A nanobody against a DUF4375 domain-containing protein

A phenylalanine on a helix of the target, a DUF4375 domain-containing protein, was the landmark of this site, with the starting nanobody's CDR2 loop gathered around its ring. CDR1 lay over a neighbouring, largely nonpolar surface, while CDR3 met a mixture of charged and nonpolar side chains.

Target sequence: MPEFSDAIETTESVDNSQSSGSFEQILPAHSAAIYREFQAGRVIVRDVWDNNRSELRANSLYNLLYNHLSHFRTLYEHLGSELVFNETGAFFFLKESSDDENEEHDENAFRVQVILLLIGRYFARSGRDLEYLGRPDAGLNEQDLSALASDEEYQEILRAARFEKGLPEALDYLDKRHLLFRAGAGRCFLSSAGLYFLQELVREFEQG

Starting nanobody sequence: EVQLVESGGGLVQAGGSLRLSCVASGITSGFPIMAWYRQPPGNERDWVATIAPRSSAYADSVKGRFTVSRDNAKNTLYLQMNSLEPEDTATYYCWDDFYSIWGQGTLVTVSS

Predicted structure:
Amino acid sequence: MPEFSDAIETTESVDNSQSSGSFEQILPAHSAAIYREFQAGRVIVRDVWDNNRSELRANSLYNLLYNHLSHFRTLYEHLGSELVFNETGAFFFLKESSDDENEEHDENAFRVQVILLLIGRYFARSGRDLEYLGRPDAGLNEQDLSALASDEEYQEILRAARFEKGLPEALDYLDKRHLLFRAGAGRCFLSSAGLYFLQELVREFEQG
Amino acid sequence: EVQLVESGGGLVQAGGSLRLSCVASGITSGFPIMAWYRQPPGNERDWVATIAPRSSAYADSVKGRFTVSRDNAKNTLYLQMNSLEPEDTATYYCWDDFYSIWGQGTLVTVSS
């Protein structure tokens, strides 16, 4: 996800024992599905929300990447990108190797930071542990979302991040990137990647 | 419990520069979003700039002329204002997101 490349950090060393026979073991349609997720600007998280079952379910694309990591790293390297694995947050993203400092990436990074931090500080001010933002049985309920949407200062900051339609547009922005999932009954919660990001932003600022 | 105190305002000629400071006192929250707003005489308060950990955003009217920055060791937010215009005349306010608090403001007057 290009707009997150500066905010996502991994130091993980992975044992890449996958063989060159991965082309035979991976259906072309599955490899193409991974590529389409990255083209859409999405991270590939280990667990995705299934609205029909009301539960988190394993993401087969994540498992495919994990089981064939060296293959996909080599593939994307030859396509001019870096496949990044964040084990703590349990997600993959694609970092462009020609990733220049450009205004679009900076603007998108600001947008994501602002949304996550506004959500996080709301939760913290209510006395709730930030980890519960990532739980499908917790997160933000309809009352939380209404409170966030009615706060005048939130509306101004969301407008500054160019979310003219306010909180609904901001949540949709995260949802489209798989940083947030919409659960039934008007609730939402952060994906493992979204939560990891928020926690990193807070941790980096603490003890500054 | 937390207070924001702006300083650095004053009278300046058009084309000049000023640097505003906002010192936060009390226990900080660890949540990093702060902003500058301004209220021109007889008008509503307008957003100027917001700072986040790894980026900043600016109102179109000040982009390229104003720079927001922060010194976390001093709990101080800055606004560097260059190429000032009479339309920049306003009371400038510092705002902290976590506590939802404002400073008392500092007046900037830009004369032609």
């Amino acid at each position: 996800m290009p707009e997150f490349s500066d905010a996502i950090e991994t130091t993980e060393s992975v044992d890449n024992s996958q063989s060159s026979g991965s082309f035979e073991q991976i259906l072309p349609a599955h490899s193409a599905a991974i590529y389409r997720e990255f083209q859409a600007g999405r991270v590939i998280v280990r667990d995705v929300w299934d609205n029909n079952r009301s539960e988190l379910r394993a993401n087969s694309l994540y498992n495919l990447l994990y089981n064939h990591l060296s293959h996909f790293r080599t593939l994307y390297e030859h396509l001019g990108s870096e496949l990044v694995f964040n084990e703590t947050g349990a997600f993959f993203f694609l970092k462009e190797s020609s990733d220049d400092e450009n205004e679009e990436h900076d603007e998108n990074a600001f947008r994501v930071q602002v949304i996550l931090l506004l959500i996080g500080r709301y939760f913290a001010r209510s006395g709730r542990d930030l980890e519960y933002l990532g739980r499908p049985d917790a997160g933000l309920n309809e009352q939380d979302l209404s409170a966030l949407a009615s706060d005048e200062e939130y509306q101004e900051i969301l407008r500054a991040a160019r979310f003219e339609k306010g909180l609904p547009e901001a949540l949709d922005y995260l949802d489209k990137r798989h940083l947030l999932f919409r659960a039934g009954a008007g609730r939402c919660f952060l994906s493992s990647a979204g939560l990891y990001f928020l926690q990193e932003l807070v941790r980096e600022f603490e003890q500054g | 419990e937390v207070q924001l105190v702006e300083s650095g305002g004053g009278l300046v000629q058009a084309g000049g520069s000023l640097r505003l400071s906002c010192v936060a006192s009390g226990i900080t929250s660890g949540f990093p979003i702060m902003a500058w707003y301004r209220q021109p005489p007889g008008n509503e308060r307008d957003w100027v700039a917001t700072i986040a950990p790894r980026s900043s955003a600016y109102a179109d009217s000040v982009k390229g002329r104003f720079t927001v920055s922060r010194d976390n060791a001093k709990n101080t937010l800055y606004l560097q204002m260059n190429s000032l215009e009479p339309e920049d005349t306003a009371t400038y306010y510092c705002w902290d997101d976590f506590y939802s608090i404002w400073g008392q403001g500092t007046l900037v007057t830009v004369s032609s």

Every structure and binding outcome described here was computed, not measured. Residues are numbered sequentially along each chain, not by an antibody scheme.

The first step was S56→D in the binder's CDR2, where the serine only grazed the target's landmark phenylalanine, F110. Under this replacement, predicted affinity moved downward from that of the starting design. The variant could not be placed reliably on the target, so there were no contacts to interpret. A charge beside a nonpolar ring may have been unfavorable. S56 stayed.

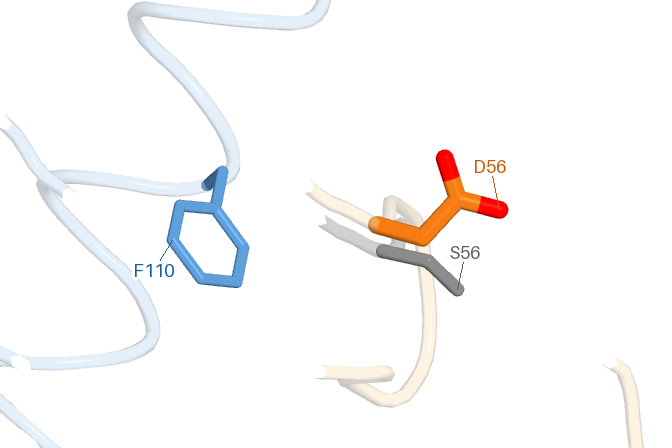
Binder S56→D beside target F110, with the old side chain gray, the new one orange and target residues blue, as in all close-ups. Only one of the repeated predictions is pictured each time, with dashes for its possible hydrogen bonds; the text goes by what most predictions agree on, which may be fewer bonds.

Next came A52→V, also in CDR2, where the alanine rested against target F110 and Q113. Per the model, binding moved upward, and this became the best design so far. The valine kept those contacts and also reached target L117, suggesting that its extra methyl groups filled spare nonpolar space. Nearby, binder S55 traded its hydrogen bond to target Q113 for one to the backbone of target D106, while binder F31 and I33 lost their packing on target L117 and V114, respectively.

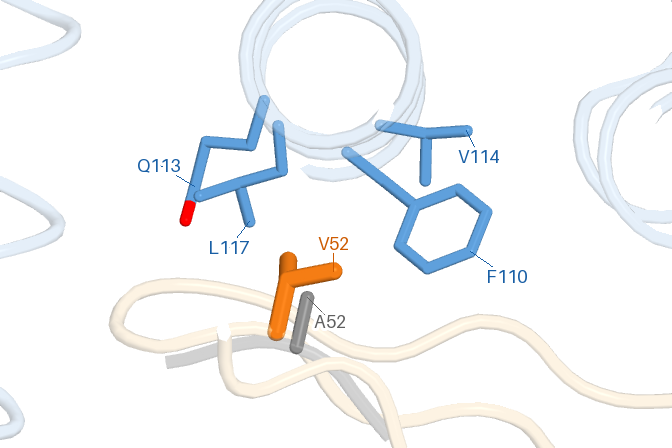
Binder A52→V with target F110, Q113, V114 and L117.

P53→A replaced the adjacent CDR2 proline, which lay against target L117 and L201. The predicted call was greatly reduced binding, and the proline was kept. No dependable bound arrangement emerged. Proline both offers a nonpolar ring and restricts the backbone, so its removal may have cost the loop its shape as well as its packing.

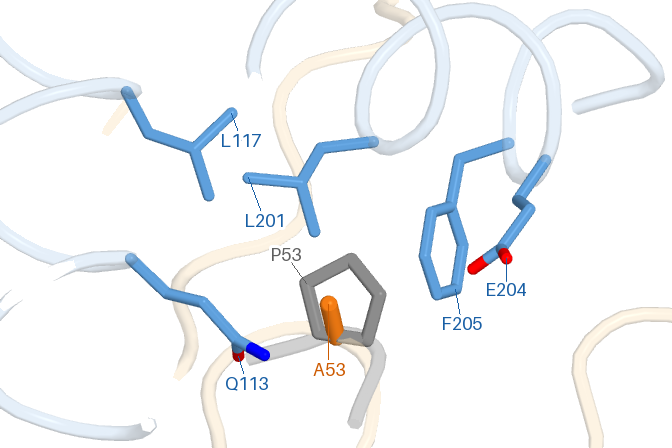
Binder P53→A with target Q113, L117, L201, E204 and F205.

In CDR1, G30→V added a side chain where glycine had only brushed target V202, F205 and E206. Under this replacement, predicted affinity hardly moved, so G30 remained. The valine merely skimmed target F205, apparently too peripheral to bury much surface. Elsewhere, binder F31 regained target L117, and binder S55 lost its bond to the backbone of target D106.

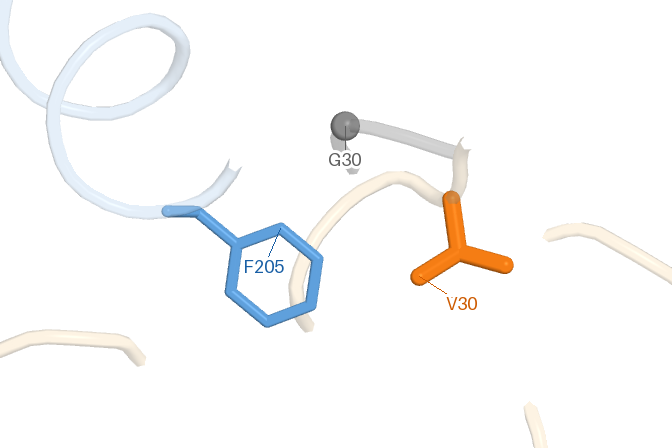
Binder G30→V near target F205, with the old binder laid onto the new pose.

I33→L shifted the branch point of a CDR1 side chain that then sat against target L117 and L118. Modelled binding moved upward relative to the best design so far, and L33 was carried forward with V52. The contacts did not explain the gain. The leucine made only glancing contact with target V114 and I157, binder P53 and D97 lost packing on target L117 and I157, respectively, and binder F98 lost a backbone hydrogen bond to target R125.

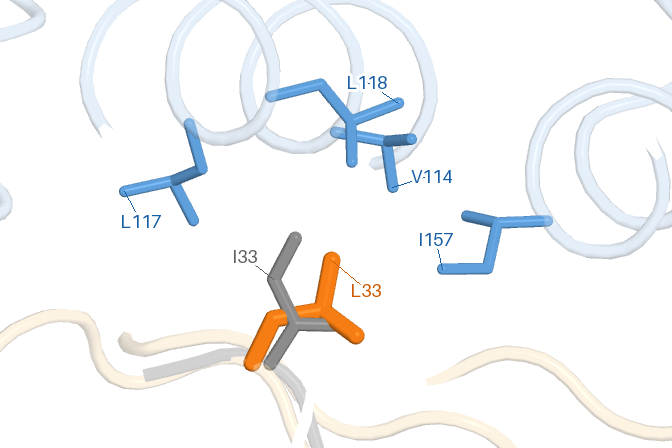
Binder I33→L with target V114, L117, L118 and I157.

F31→D put an aspartate in place of a CDR1 ring that spread across target L117, G120, R121, A124, L130 and V202. The prediction was reduced binding, and F31 stayed. The aspartate scarcely reached target F205 and made none of the ring's contacts, although binder L33 picked up target L118. A short, negatively charged side chain may have been a poor match for this largely nonpolar patch, since a carboxylate is costly to draw out of water.

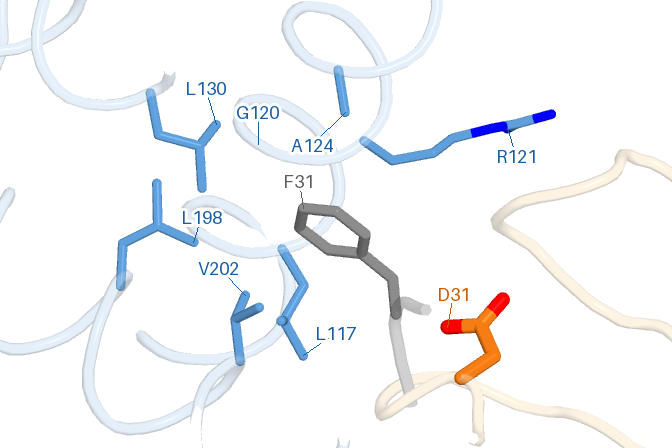
Binder F31→D with target L117, G120, R121, A124, L130, L198 and V202.

Back in CDR2, T50→H replaced a threonine that leaned on target F110. Under this replacement, computed affinity moved steeply downward, and T50 was retained. The prediction gave no trustworthy placement for the binder. Histidine is larger than threonine, and its rigid, polar ring plausibly found too little room beside the target's phenylalanine.

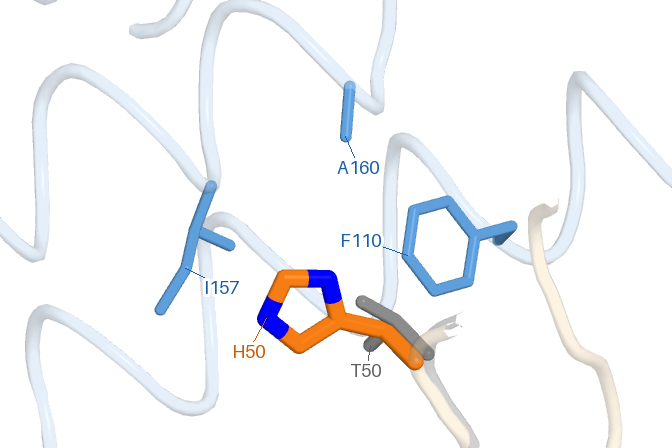
Binder T50→H with target F110, I157 and A160.

L33→F changed the CDR1 leucine that lightly touched target V114 and I157. Per the model, binding fell far below that of the best design so far, which kept L33. The variant had no reliable pose. Isoleucine, leucine and phenylalanine are all nonpolar, so size and shape probably separated them. Sparse contacts around the leucine did not seem to mean there was space for a ring.

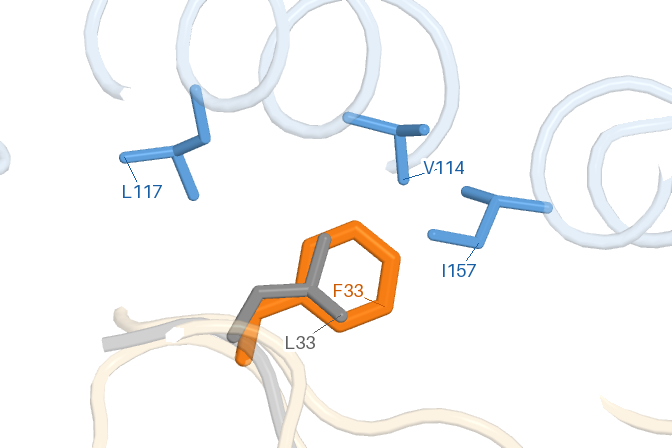
Binder L33→F with target V114, L117 and I157.

In CDR3, D97→F replaced an aspartate that lay against target R121 and held it through a salt bridge and a backbone hydrogen bond. The predicted call was enhanced binding, and F97 was carried forward. The salt bridge was gone, but the backbone bond survived, and the ring nestled among target L118, R121, Y154 and I157. Burying that surface probably outweighed the lost charge pair. Binder F98 also gained backbone hydrogen bonds to target R121 and R125, and binder S100 switched its hydrogen bond from target R125 to E153.

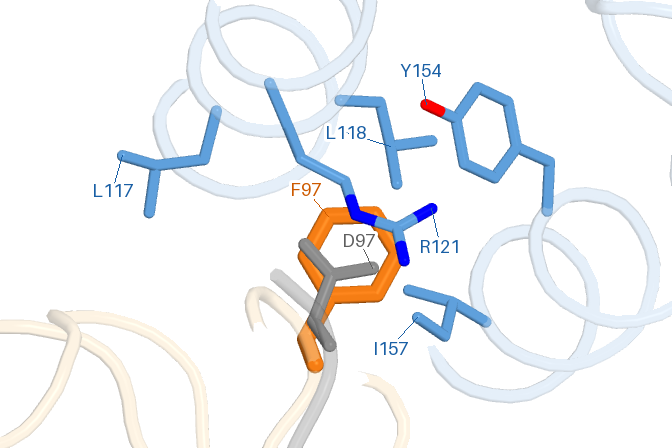
Binder D97→F with target L117, L118, R121, Y154 and I157.

R54→Y replaced a CDR2 arginine whose contact at this stage was a backbone hydrogen bond to target Q113. Under this replacement, predicted affinity moved upward, and Y54 joined the best design so far. The tyrosine preserved the backbone bond, settled against target Q113 and L201, and formed a hydrogen bond with target E204. It likely suited this boundary between nonpolar and acidic surface by offering both a ring and a hydroxyl.

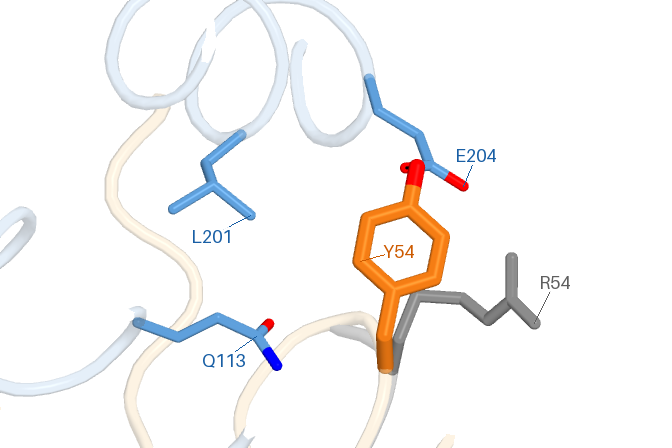
Binder R54→Y with target Q113, L201 and E204.

F31→Q returned to the CDR1 phenylalanine, which by then rested on target L117 and R121. Modelled binding moved neither clearly up nor down, and F31 was kept. The glutamine, like the earlier aspartate, only grazed target F205, so the ring appeared dispensable in this design. Charge may have accounted for the aspartate's poorer result, but positions 54 and 97 had also changed in between, which left the comparison uncertain.

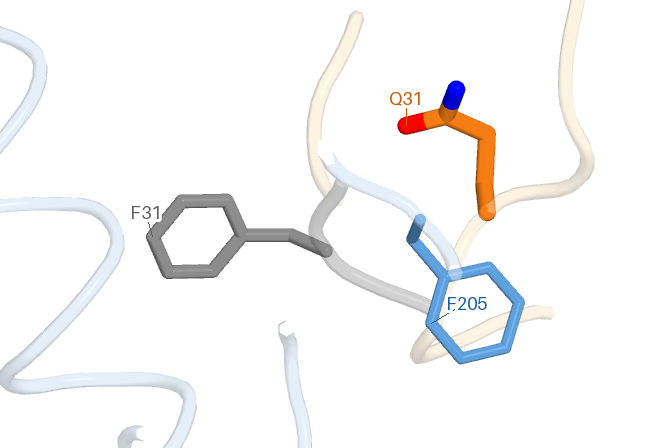
Binder F31→Q near target F205, with the old binder laid onto the new pose.

V52→A restored the original CDR2 residue where valine touched target F110, Q113 and L117. The prediction was much weaker binding, so V52 stayed. The alanine held on to target F110 and Q113 but fell short of L117, and a new hydrogen bond from binder S100 to target R121 evidently did not compensate. Valine had now been favored in two backgrounds, supporting the inference that filling the space toward target L117 mattered.

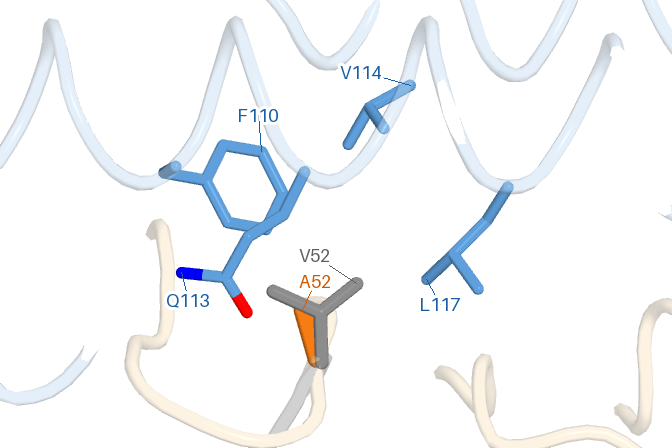
Binder V52→A with target F110, Q113, V114 and L117.

S29→A removed the hydroxyl from a CDR1 serine in marginal contact with target F205. Under this replacement, expected affinity stayed about level, and S29 remained. The alanine made similarly faint contact with target Q207. Neither side chain engaged the target closely, which probably explained the indifference.

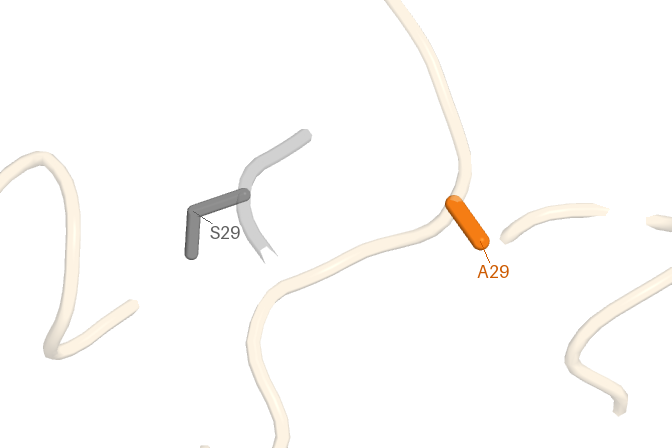
Binder S29→A, with the old binder laid onto the new pose and no target residue close enough to draw.

S55→F replaced a CDR2 serine that sat against target F110 and formed hydrogen bonds with that residue's backbone and with target Q113. Per the model, binding moved sharply downward, and S55 was retained. The ring contacted target D106, A109, F110 and Q113, but the serine's hydrogen bonds disappeared, as did the backbone bond from binder Y54 to target Q113. Broader packing apparently could not make up for a close polar fit.

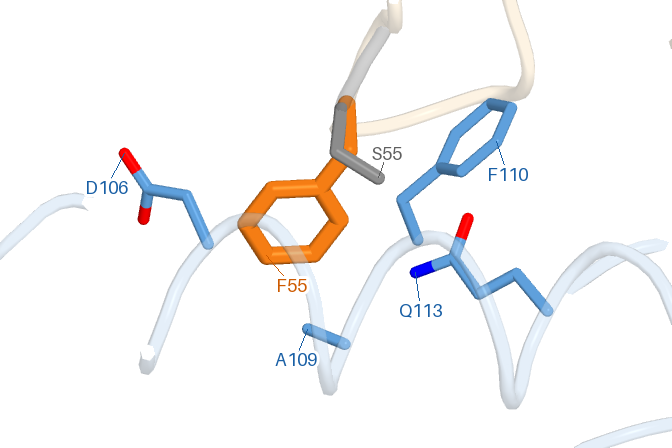
Binder S55→F with target D106, A109, F110 and Q113.

P53→E placed a glutamate at the CDR2 proline, then in contact with target L201. The predicted call was a large loss of binding, and P53 stayed. No credible complex was obtained. Repulsion from target E200 and E204 was possible, but neutral alanine had also fared very poorly, making loss of the proline itself the simpler explanation.

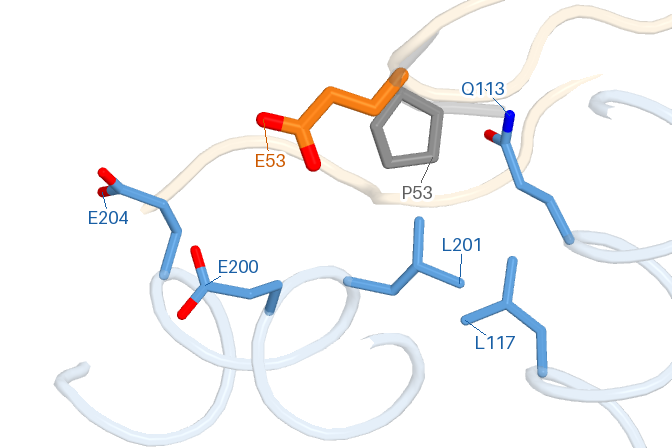
Binder P53→E with target Q113, L117, E200, L201 and E204.

In CDR3, S100→K replaced a serine that was hydrogen-bonded to target E153. Under this replacement, predicted affinity was essentially unchanged, and S100 was kept. The lysine stretched along target R121, E153 and Y154 and formed salt bridges with target D151 and E153. It also brought its positive charge close to target R121, which, with the cost of ordering a flexible side chain, may have cancelled the benefit.

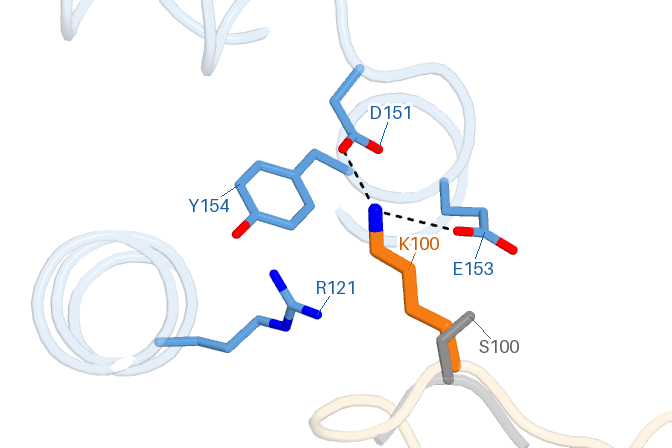
Binder S100→K with target R121, D151, E153 and Y154.

The best design overall combined I33→L, A52→V, R54→Y and D97→F. It was predicted to bind far better than the starting nanobody, and its interface was modelled with confidence.

Final nanobody sequence: EVQLVESGGGLVQAGGSLRLSCVASGITSGFPLMAWYRQPPGNERDWVATIVPYSSAYADSVKGRFTVSRDNAKNTLYLQMNSLEPEDTATYYCWDFFYSIWGQGTLVTVSS

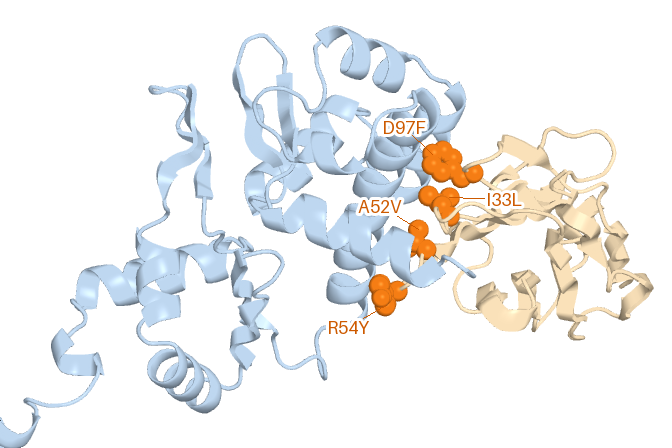
The whole final complex, with the target pale blue, the binder pale orange and the side chains that differ from the start as orange spheres.

Taken together, the predictions favored a closely fitted CDR2 over target F110, Q113, L117 and L201. On the binder, that meant a compact threonine at 50, valine at 52, proline at 53, tyrosine at 54 and a small, hydrogen-bonding serine at 55. In CDR3 they favored an aromatic ring at 97, set among target L118, R121, Y154 and I157, with the loop's backbone bonded to target R121 and R125. In CDR1 they preferred leucine at 33, which ended up against target L117. Other contacts went untested, including binder W47 with target A160, binder D60 with target R162, and binder W95 with target E153 and I157.

The replacements at binder positions 29, 30 and 100 brought no clear predicted gain, and position 31 tolerated a neutral glutamine. What the predictions disfavored in the binder was aspartate at 31 or 56 and, more strongly, shrinking V52, giving up P53, or putting a bulky ring at 33, 50 or 55.